Q: What chemical problem does this site on the actinomycete molecular chaperone Tir pose for a binder?

A: It mixes tryptophans and aliphatic side chains with charges of both signs, so a binder has to cover greasy surface while accommodating the polar groups beside it. All structures and effects on binding described here are computed predictions, not laboratory measurements.

Q: The target sequence is: MAKSVFYSFHYDNDWWRVNTIKSMGVIEGQPVLDSQDWESVKRQGEDAIWAWIKRQMAGKDAVVVLVGSGTASRPWVRREIAYAWDNYIPLCGVRIHGLKNQNGQTDYSGTDPFSQVSLKGGGTIADYVQPYNSNGRDSQAVYADIKNTLPSLVANAYVRS

The starting minibinder, 63 residues long, is: QNEEDKRIYKRAKYLFYKGMEQLMELDDRRDQLSEAEYQRRRARLIREMNRYERIIQEYYRSQ

Modelled complex:
């Protein structure tokens, strides 16, 4: 049975790569926001989307950060990481820049988003969680590596003490 | 036809989630905008996202 996770990623930059990962069929990601939730977001104004996101992370086997070149720069990715950490939700990450986008292009490695989330006692989440560096000399090899490794990364995702 | 419908659905889903990201960014900047400007930008995003949500729901009903 596939694990159920929340994927945290840069939508505009990495949407196609994330579709590729979801199509592997080895891990179930969060659903599309349903019509009742969408109506609620429209009525509630600010913070309604954040409330929905928190509900999607609740009870998941892990929050999985899918790291492309711009992922660490996204405030919402950092907020999702911090929330998972503060609420004892298992955390892991996977670098996905080696997968092709819709135009057949790979991307550059980006800053580690876990390094951008400070801890109250000092240091960052990167002291405990590092994104898995997908192995492969081309995008096909990267795809195979991610597909074969992702279930174990989720199963072994880090839970703070 | 089914493949074209699936492609349209996938594009709509992408644009809807991009709109969610834009709404979250707008909410983060609310105290940097007048209330009128915030509401104008929010209304525009909601209109765009409603179009995509309709496409998504039509696809689900056809499955």
């Amino acid at each position: 049975m596939a694990k159920s996770v929340f994927y945290s990623f840069h939508y505009d930059n990495d949407w196609w790569r994330v579709n590729t990962i979801k199509s592997m069929g080895v891990i179930e990601g969060q659903p599309v926001l349903d019509s009742q939730d969408w109506e609620s977001v429209k009525r509630q104004g600010e913070d309604a989307i954040w409330a929905w996101i928190k509900r999607q992370m609740a009870g998941k086997d892990a929050v999985v950060v899918l790291v492309g070149s711009g992922t660490a720069s996204r405030p919402w990715v950092r907020r999702e990481i911090a929330y998972a950490w503060d609420n004892y939700i298992p955390l892991c990450g996977v670098r996905i820049h080696g997968l092709k986008n819709q135009n057949g292009q790979t991307d550059y490695s980006g800053t580690d988003p876990f390094s951008q989330v400070s801890l109250k006692g000092g240091g960052t989440i990167a002291d405990y969680v590092q994104p898995y560096n997908s192995n492969g000399r081309d995008s096909q090899a990267v795809y195979a590596d991610i597909k074969n490794t992702l279930p174990s990364l989720v199963a072994n995702a880090y839970v703070r003490s | 036809q089914n493949e074209e419908d699936k492609r349209i659905y996938k594009r709509a889903k992408y644009l809807f989630y991009k709109g969610m990201e834009q709404l979250m960014e707008l909410d983060d900047r609310r105290d940097q905008l007048s209330e009128a400007e915030y509401q104008r930008r929010r209304a525009r995003l909601i209109r765009e996202m409603n179009r995509y949500e309709r496409i998504i729901q039509e696809y689900y009903r056809s499955q």

How do they meet?

A: Binder helix 1 runs past target Y11, D12, L33, I49, R74 and W76. Helix 2 meets target S35 and K42, and both helices touch target W38.

Q: What does the binder mutant K13V/E53M do?

A: Binder K13 rests on target V32, while E53 hydrogen-bonds to target S35 and touches W38. The pair is predicted to be severely damaging. No reliable binding pose emerges, so there are no new contacts to read, and neither mutation can be singled out.

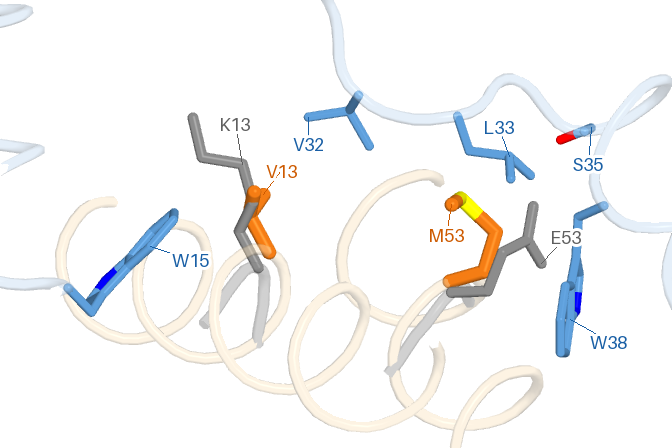
K13V/E53M is overlaid on the earlier pose near target V32, S35 and W38, with old side chains gray, new ones orange and target residues blue. Dashes in these pictures mark polar contacts in a single prediction; a bond that most other predictions lack is treated as absent in the text.

Q: What about Y17L/E53Q?

A: Binder Y17 lies against target Y11 and V32 and hydrogen-bonds to the backbone of P31 and L33; binder E53 meets target S35 and W38. The calculation strongly disfavors this mutant and cannot place it with confidence. Losing the tyrosine's ring and hydroxyl may matter, but E53Q could contribute.

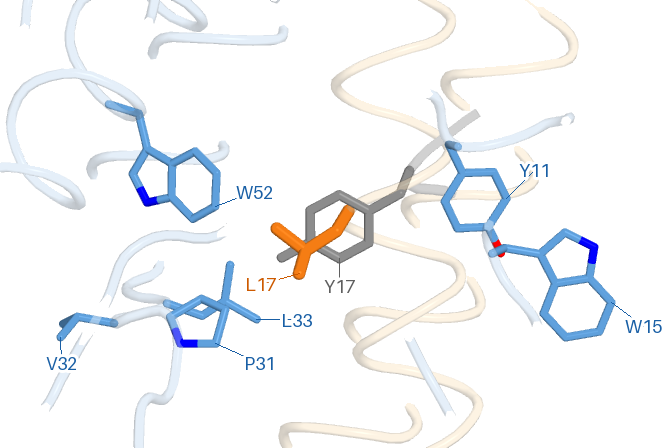
Y17L is shown with target Y11, P31, V32 and L33.

Q: And F16N/L23V?

A: Binder F16 covers target L33 and W38, and binder L23 touches target W38 and I49. Together the mutations are predicted to destabilize the complex greatly, leaving its arrangement uncertain. Both shrink hydrophobic side chains, probably uncovering the target's greasy patch.

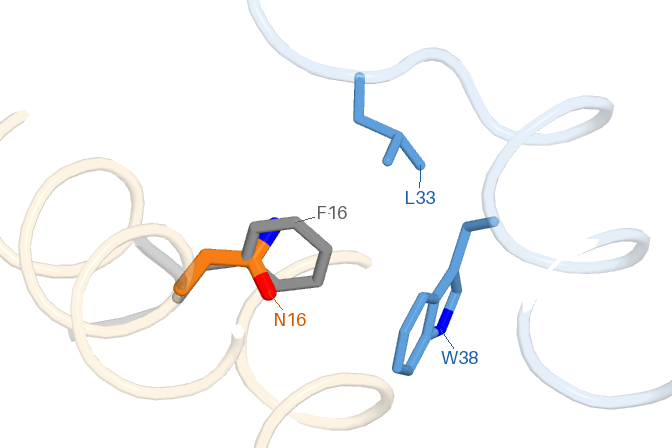
F16N is laid onto the earlier pose beside target L33 and W38.

Q: How does M20L/E25D fare?

A: Binder M20 contacts target L33, I49 and W52, and binder E25 forms a salt bridge with target R74. This mutant is favored by the calculation and becomes the running best. L20 keeps only target I49, while D25 retains the bridge. Binder E21 gains a hydrogen bond to the target D12 backbone, and binder M24 loses target I53. The shorter side chains may let the helix settle better, though their separate effects are unknown.

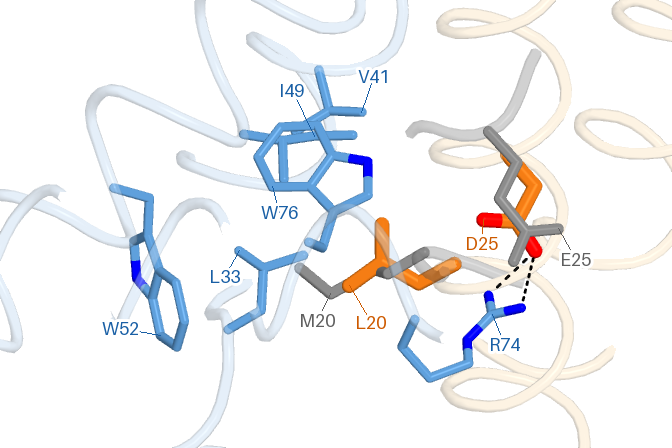
M20L/E25D appears among target L33, I49, W52 and R74.

Q: What happens with I46H?

A: Binder I46 sits against target W38 and K42. Histidine here is predicted to be damaging, so the running best stands. H46 touches the same two residues, and binder N50 gains packing against target K42, so the contacts do not explain the loss.

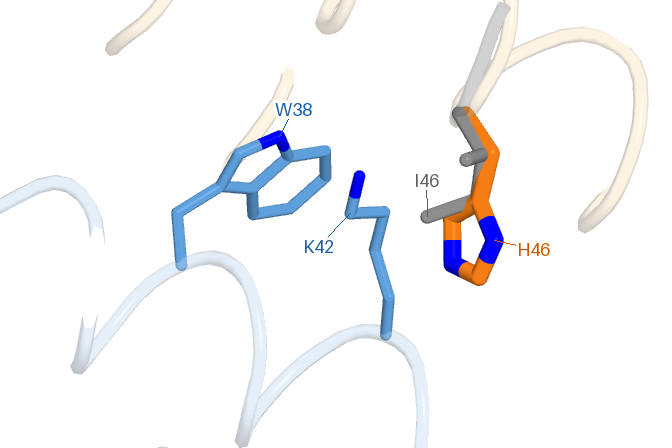
I46H is shown beside target W38 and K42.

Q: What does E21K do?

A: In the running best, binder E21 hydrogen-bonds to the backbone of target Y11 and D12 and lies against Y11 and R74. The charge reversal is heavily disfavored. No dependable pose remains, plausibly because lysine cannot accept hydrogen bonds from backbone amides and brings positive charge toward target R74.

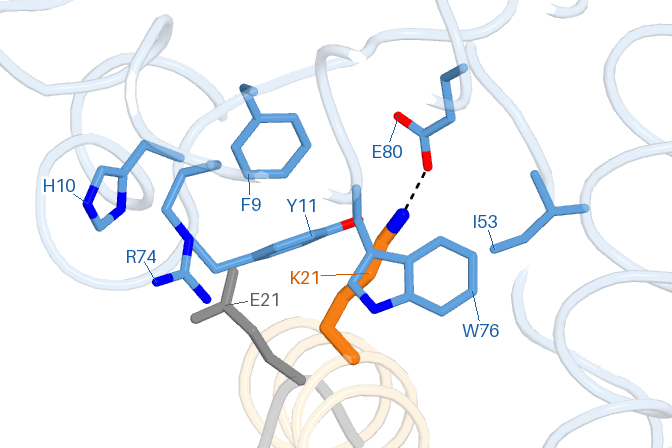
E21K is drawn with target H10, Y11 and R74.

Q: And D27Y?

A: Binder D27 touches target E46 and hydrogen-bonds to its backbone, putting two negative charges close together. Tyrosine is predicted to stabilize the complex and joins the running best. Y27 spreads over target G45, E46 and I49, and binder D28 gains contact with target P75. Trading charge repulsion for broader packing is the likely benefit.

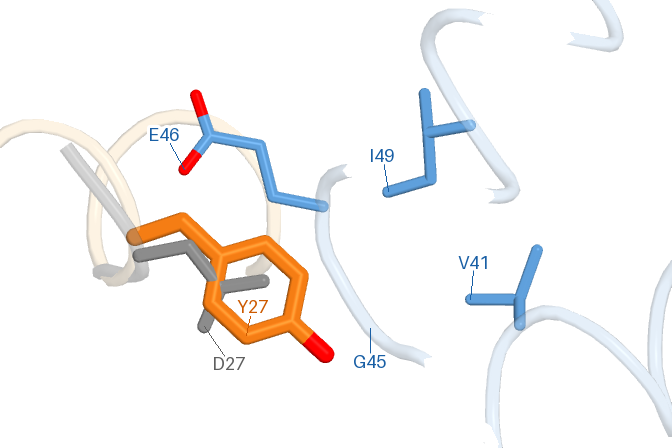
D27Y appears with target G45, E46 and I49.

Q: How about K18R?

A: Binder K18 touches target Y11 and D12, forming a salt bridge with the latter. Arginine is predicted to be tolerated, with no real gain, so lysine stays. R18 keeps both neighbors without the bridge, suggesting that this ion pair is not decisive.

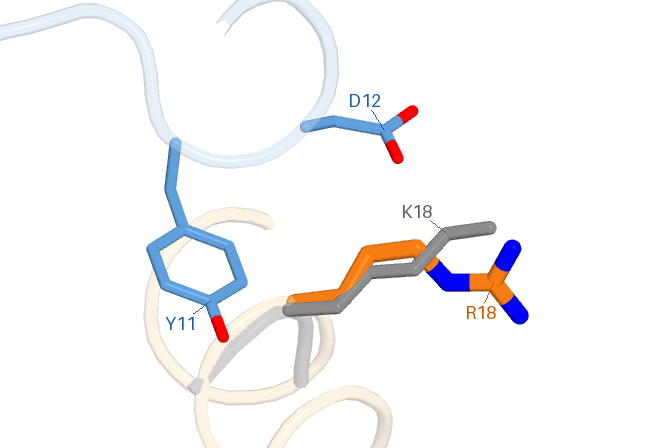
K18R is shown next to target Y11 and D12.

Q: What comes of I46H/N50D?

A: Binder I46 leans on target W38 and K42, and binder N50 hydrogen-bonds to both. The combination is predicted to be advantageous, and both mutations enter the running best. H46 preserves the packing. D50 keeps the bond to target W38 and forms a salt bridge with K42, despite the target's nearby E39. Since I46H alone is disfavored in an earlier background, the new bridge probably drives the gain, although N50D is not examined alone.

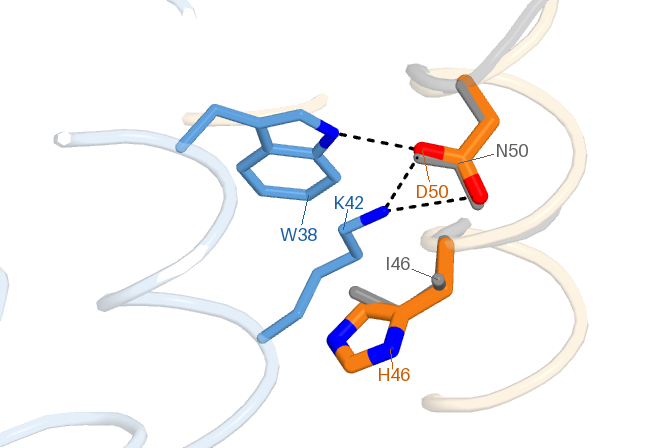
I46H/N50D is drawn against target W38 and K42.

Q: What about exchanging the acids, E21D/D25E?

A: Binder E21 hydrogen-bonds to target H10 and the backbone of Y11 and D12, while binder D25 pairs with target R74. The calculation disfavors the exchange. Both new acids form salt bridges with target R74, but D21 lacks those hydrogen bonds. Aspartate may be too short to reach into that loop.

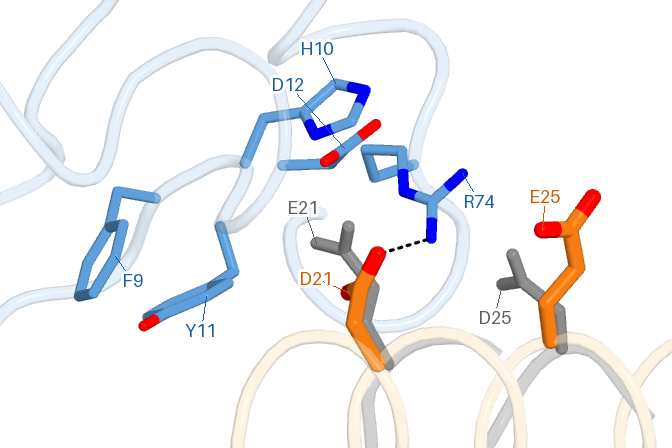
E21D/D25E is shown with target H10, Y11, D12 and R74.

Q: And Y14F/E35P?

A: Binder Y14 contacts target Y11 and W15 and hydrogen-bonds to D12; binder E35 has no consistent target partner. A large destabilization of the complex is predicted. F14 retains both aromatic neighbors but loses the hydrogen bond, and P35 makes no lasting contact either. Proline may disrupt helix 2, though this mutant cannot separate the two effects.

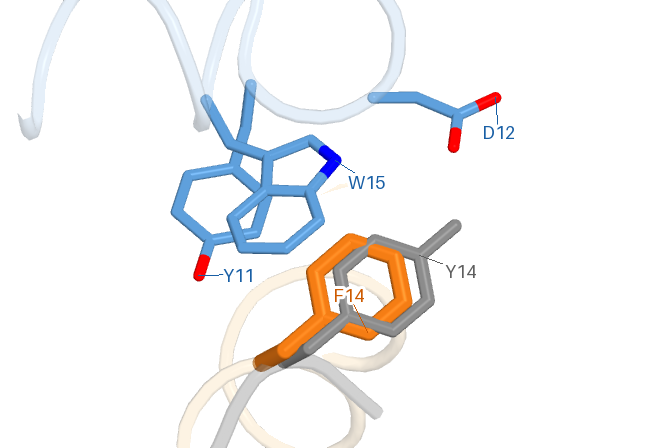
Y14F appears beside target Y11, D12 and W15.

Q: How does Y27K/D28E turn out?

A: Binder Y27 covers target G45, E46 and I49, and binder D28 touches target P75. This pair is predicted to be highly damaging. K27 keeps target E46 and forms a salt bridge with D47, while E28 only grazes target W76 and R79. Binder M24 also loses its backbone hydrogen bond to target W76. The added ion pair apparently cannot repay these losses.

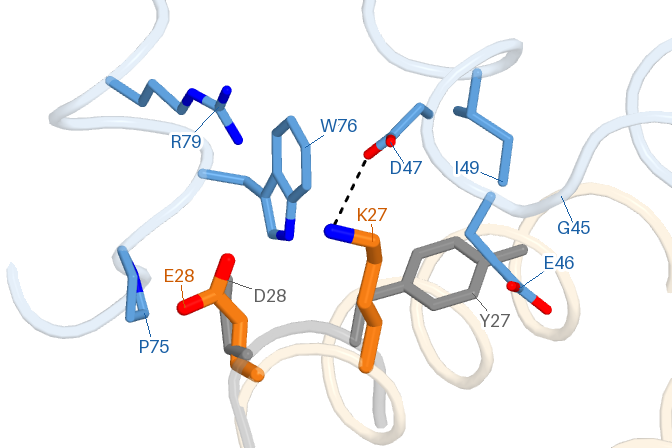
Y27K/D28E is drawn among target E46, D47, I49, P75, W76 and R79.

Q: What does Y14F/Y17D do?

A: Binder Y14 touches target Y11 and W15 and bonds to D12; binder Y17 touches target Y11 and L33 and bonds to the L33 backbone. The mutant is predicted to be tolerated, leaving the running best unchanged. F14 keeps target W15, and D17 merely brushes target V32. Binder K13, F16 and L20 gain packing on target V32 or L33, which may compensate.

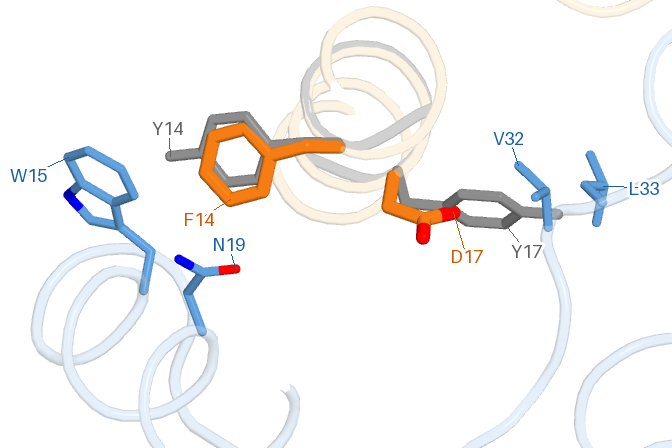
Y14F/Y17D is shown near target W15, V32 and L33, with the old binder overlaid on the new pose.

Q: And E53M by itself?

A: Binder E53 hydrogen-bonds to target S35 and rests against W38. The calculation is essentially indifferent, so glutamate stays. M53 lies against both residues, and binder Q57 trades its hydrogen bond to target S35 for packing. Nonpolar contact seems an adequate substitute. That casts suspicion on K13V in K13V/E53M, although the background differs.

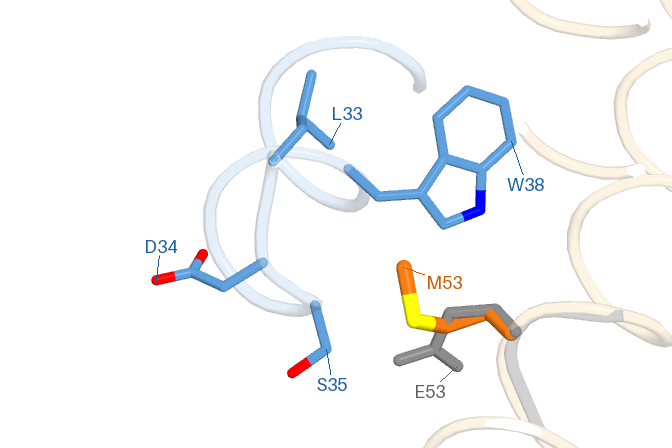
E53M appears with target S35 and W38.

Q: What about Y17D alone?

A: Binder Y17 contacts target Y11 and L33, including the L33 backbone. Its replacement is predicted to destabilize the complex. D17 scarcely reaches target V32, and hydrogen bonds from binder Y14 to target D12 and binder E21 to target H10 disappear. Lost ring packing may contribute, but the contacts do not clearly explain why adding Y14F offsets the cost.

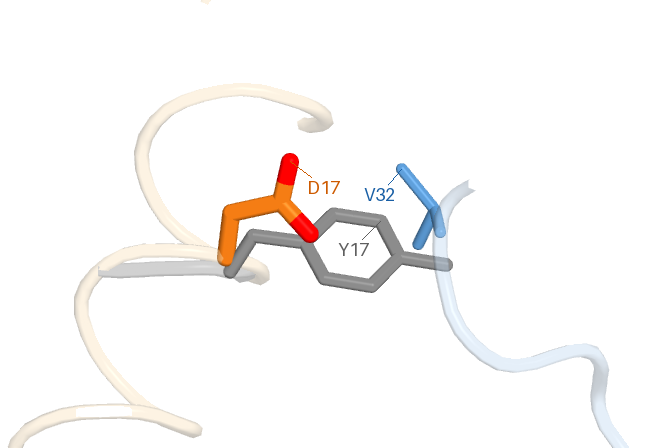
Y17D is shown near target V32, with the old binder laid onto the new pose.

Q: How does M49A fare?

A: Binder M49 lies against target W38. Alanine is strongly disfavored by the calculation. A49 still touches that tryptophan, but binder L20 shifts from target I49 to W38, and binder E21 loses target H10. Removing bulk probably lets the interface slip into a poorer fit.

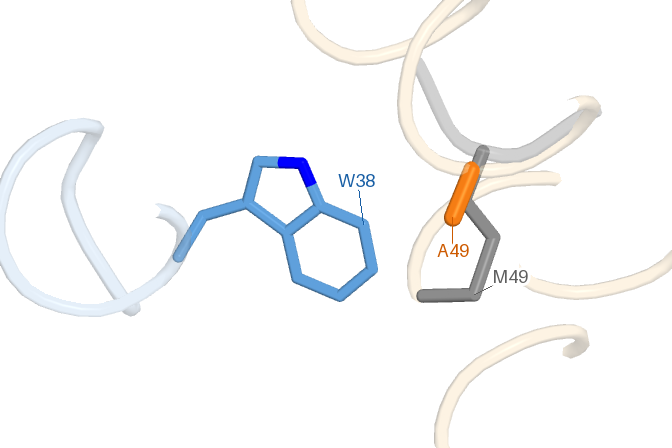
M49A is drawn beside target W38.

Q: Which design is best overall?

A: The one carrying M20L/E25D/D27Y/I46H/D50 in place of the starting residues, that is, M20L/E25D, then D27Y, then I46H/N50D. The calculation strongly favors it over the start and models its interface with confidence. Its sequence is: QNEEDKRIYKRAKYLFYKGLEQLMDLYDRRDQLSEAEYQRRRARLHREMDRYERIIQEYYRSQ

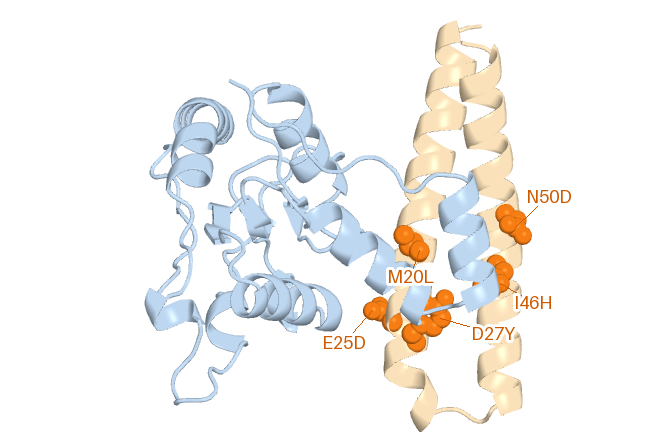
The whole final complex shows the target in pale blue and the binder in pale orange, with side chains that differ from the start as orange spheres.

Q: What does this target want from a binder?

A: The predictions favor substantial hydrophobic side chains around target W38, from binder M49 and probably F16 and L23, with binder L20, M24 and an aromatic Y27 covering target I49. They also favor well-placed acids: binder E21 reaching the target loop from H10 to D12, binder D25 beside target R74, and binder D50 beside target K42. Tyrosine suits binder position 17, though its value depends on position 14, while positions 18 and 53 allow some latitude.

The predictions argue against lysine at binder position 21 and alanine at 49. Less directly, from paired mutations, they discourage shortening binder E21, trading the ring at 27 for a positive charge, and putting proline inside helix 2.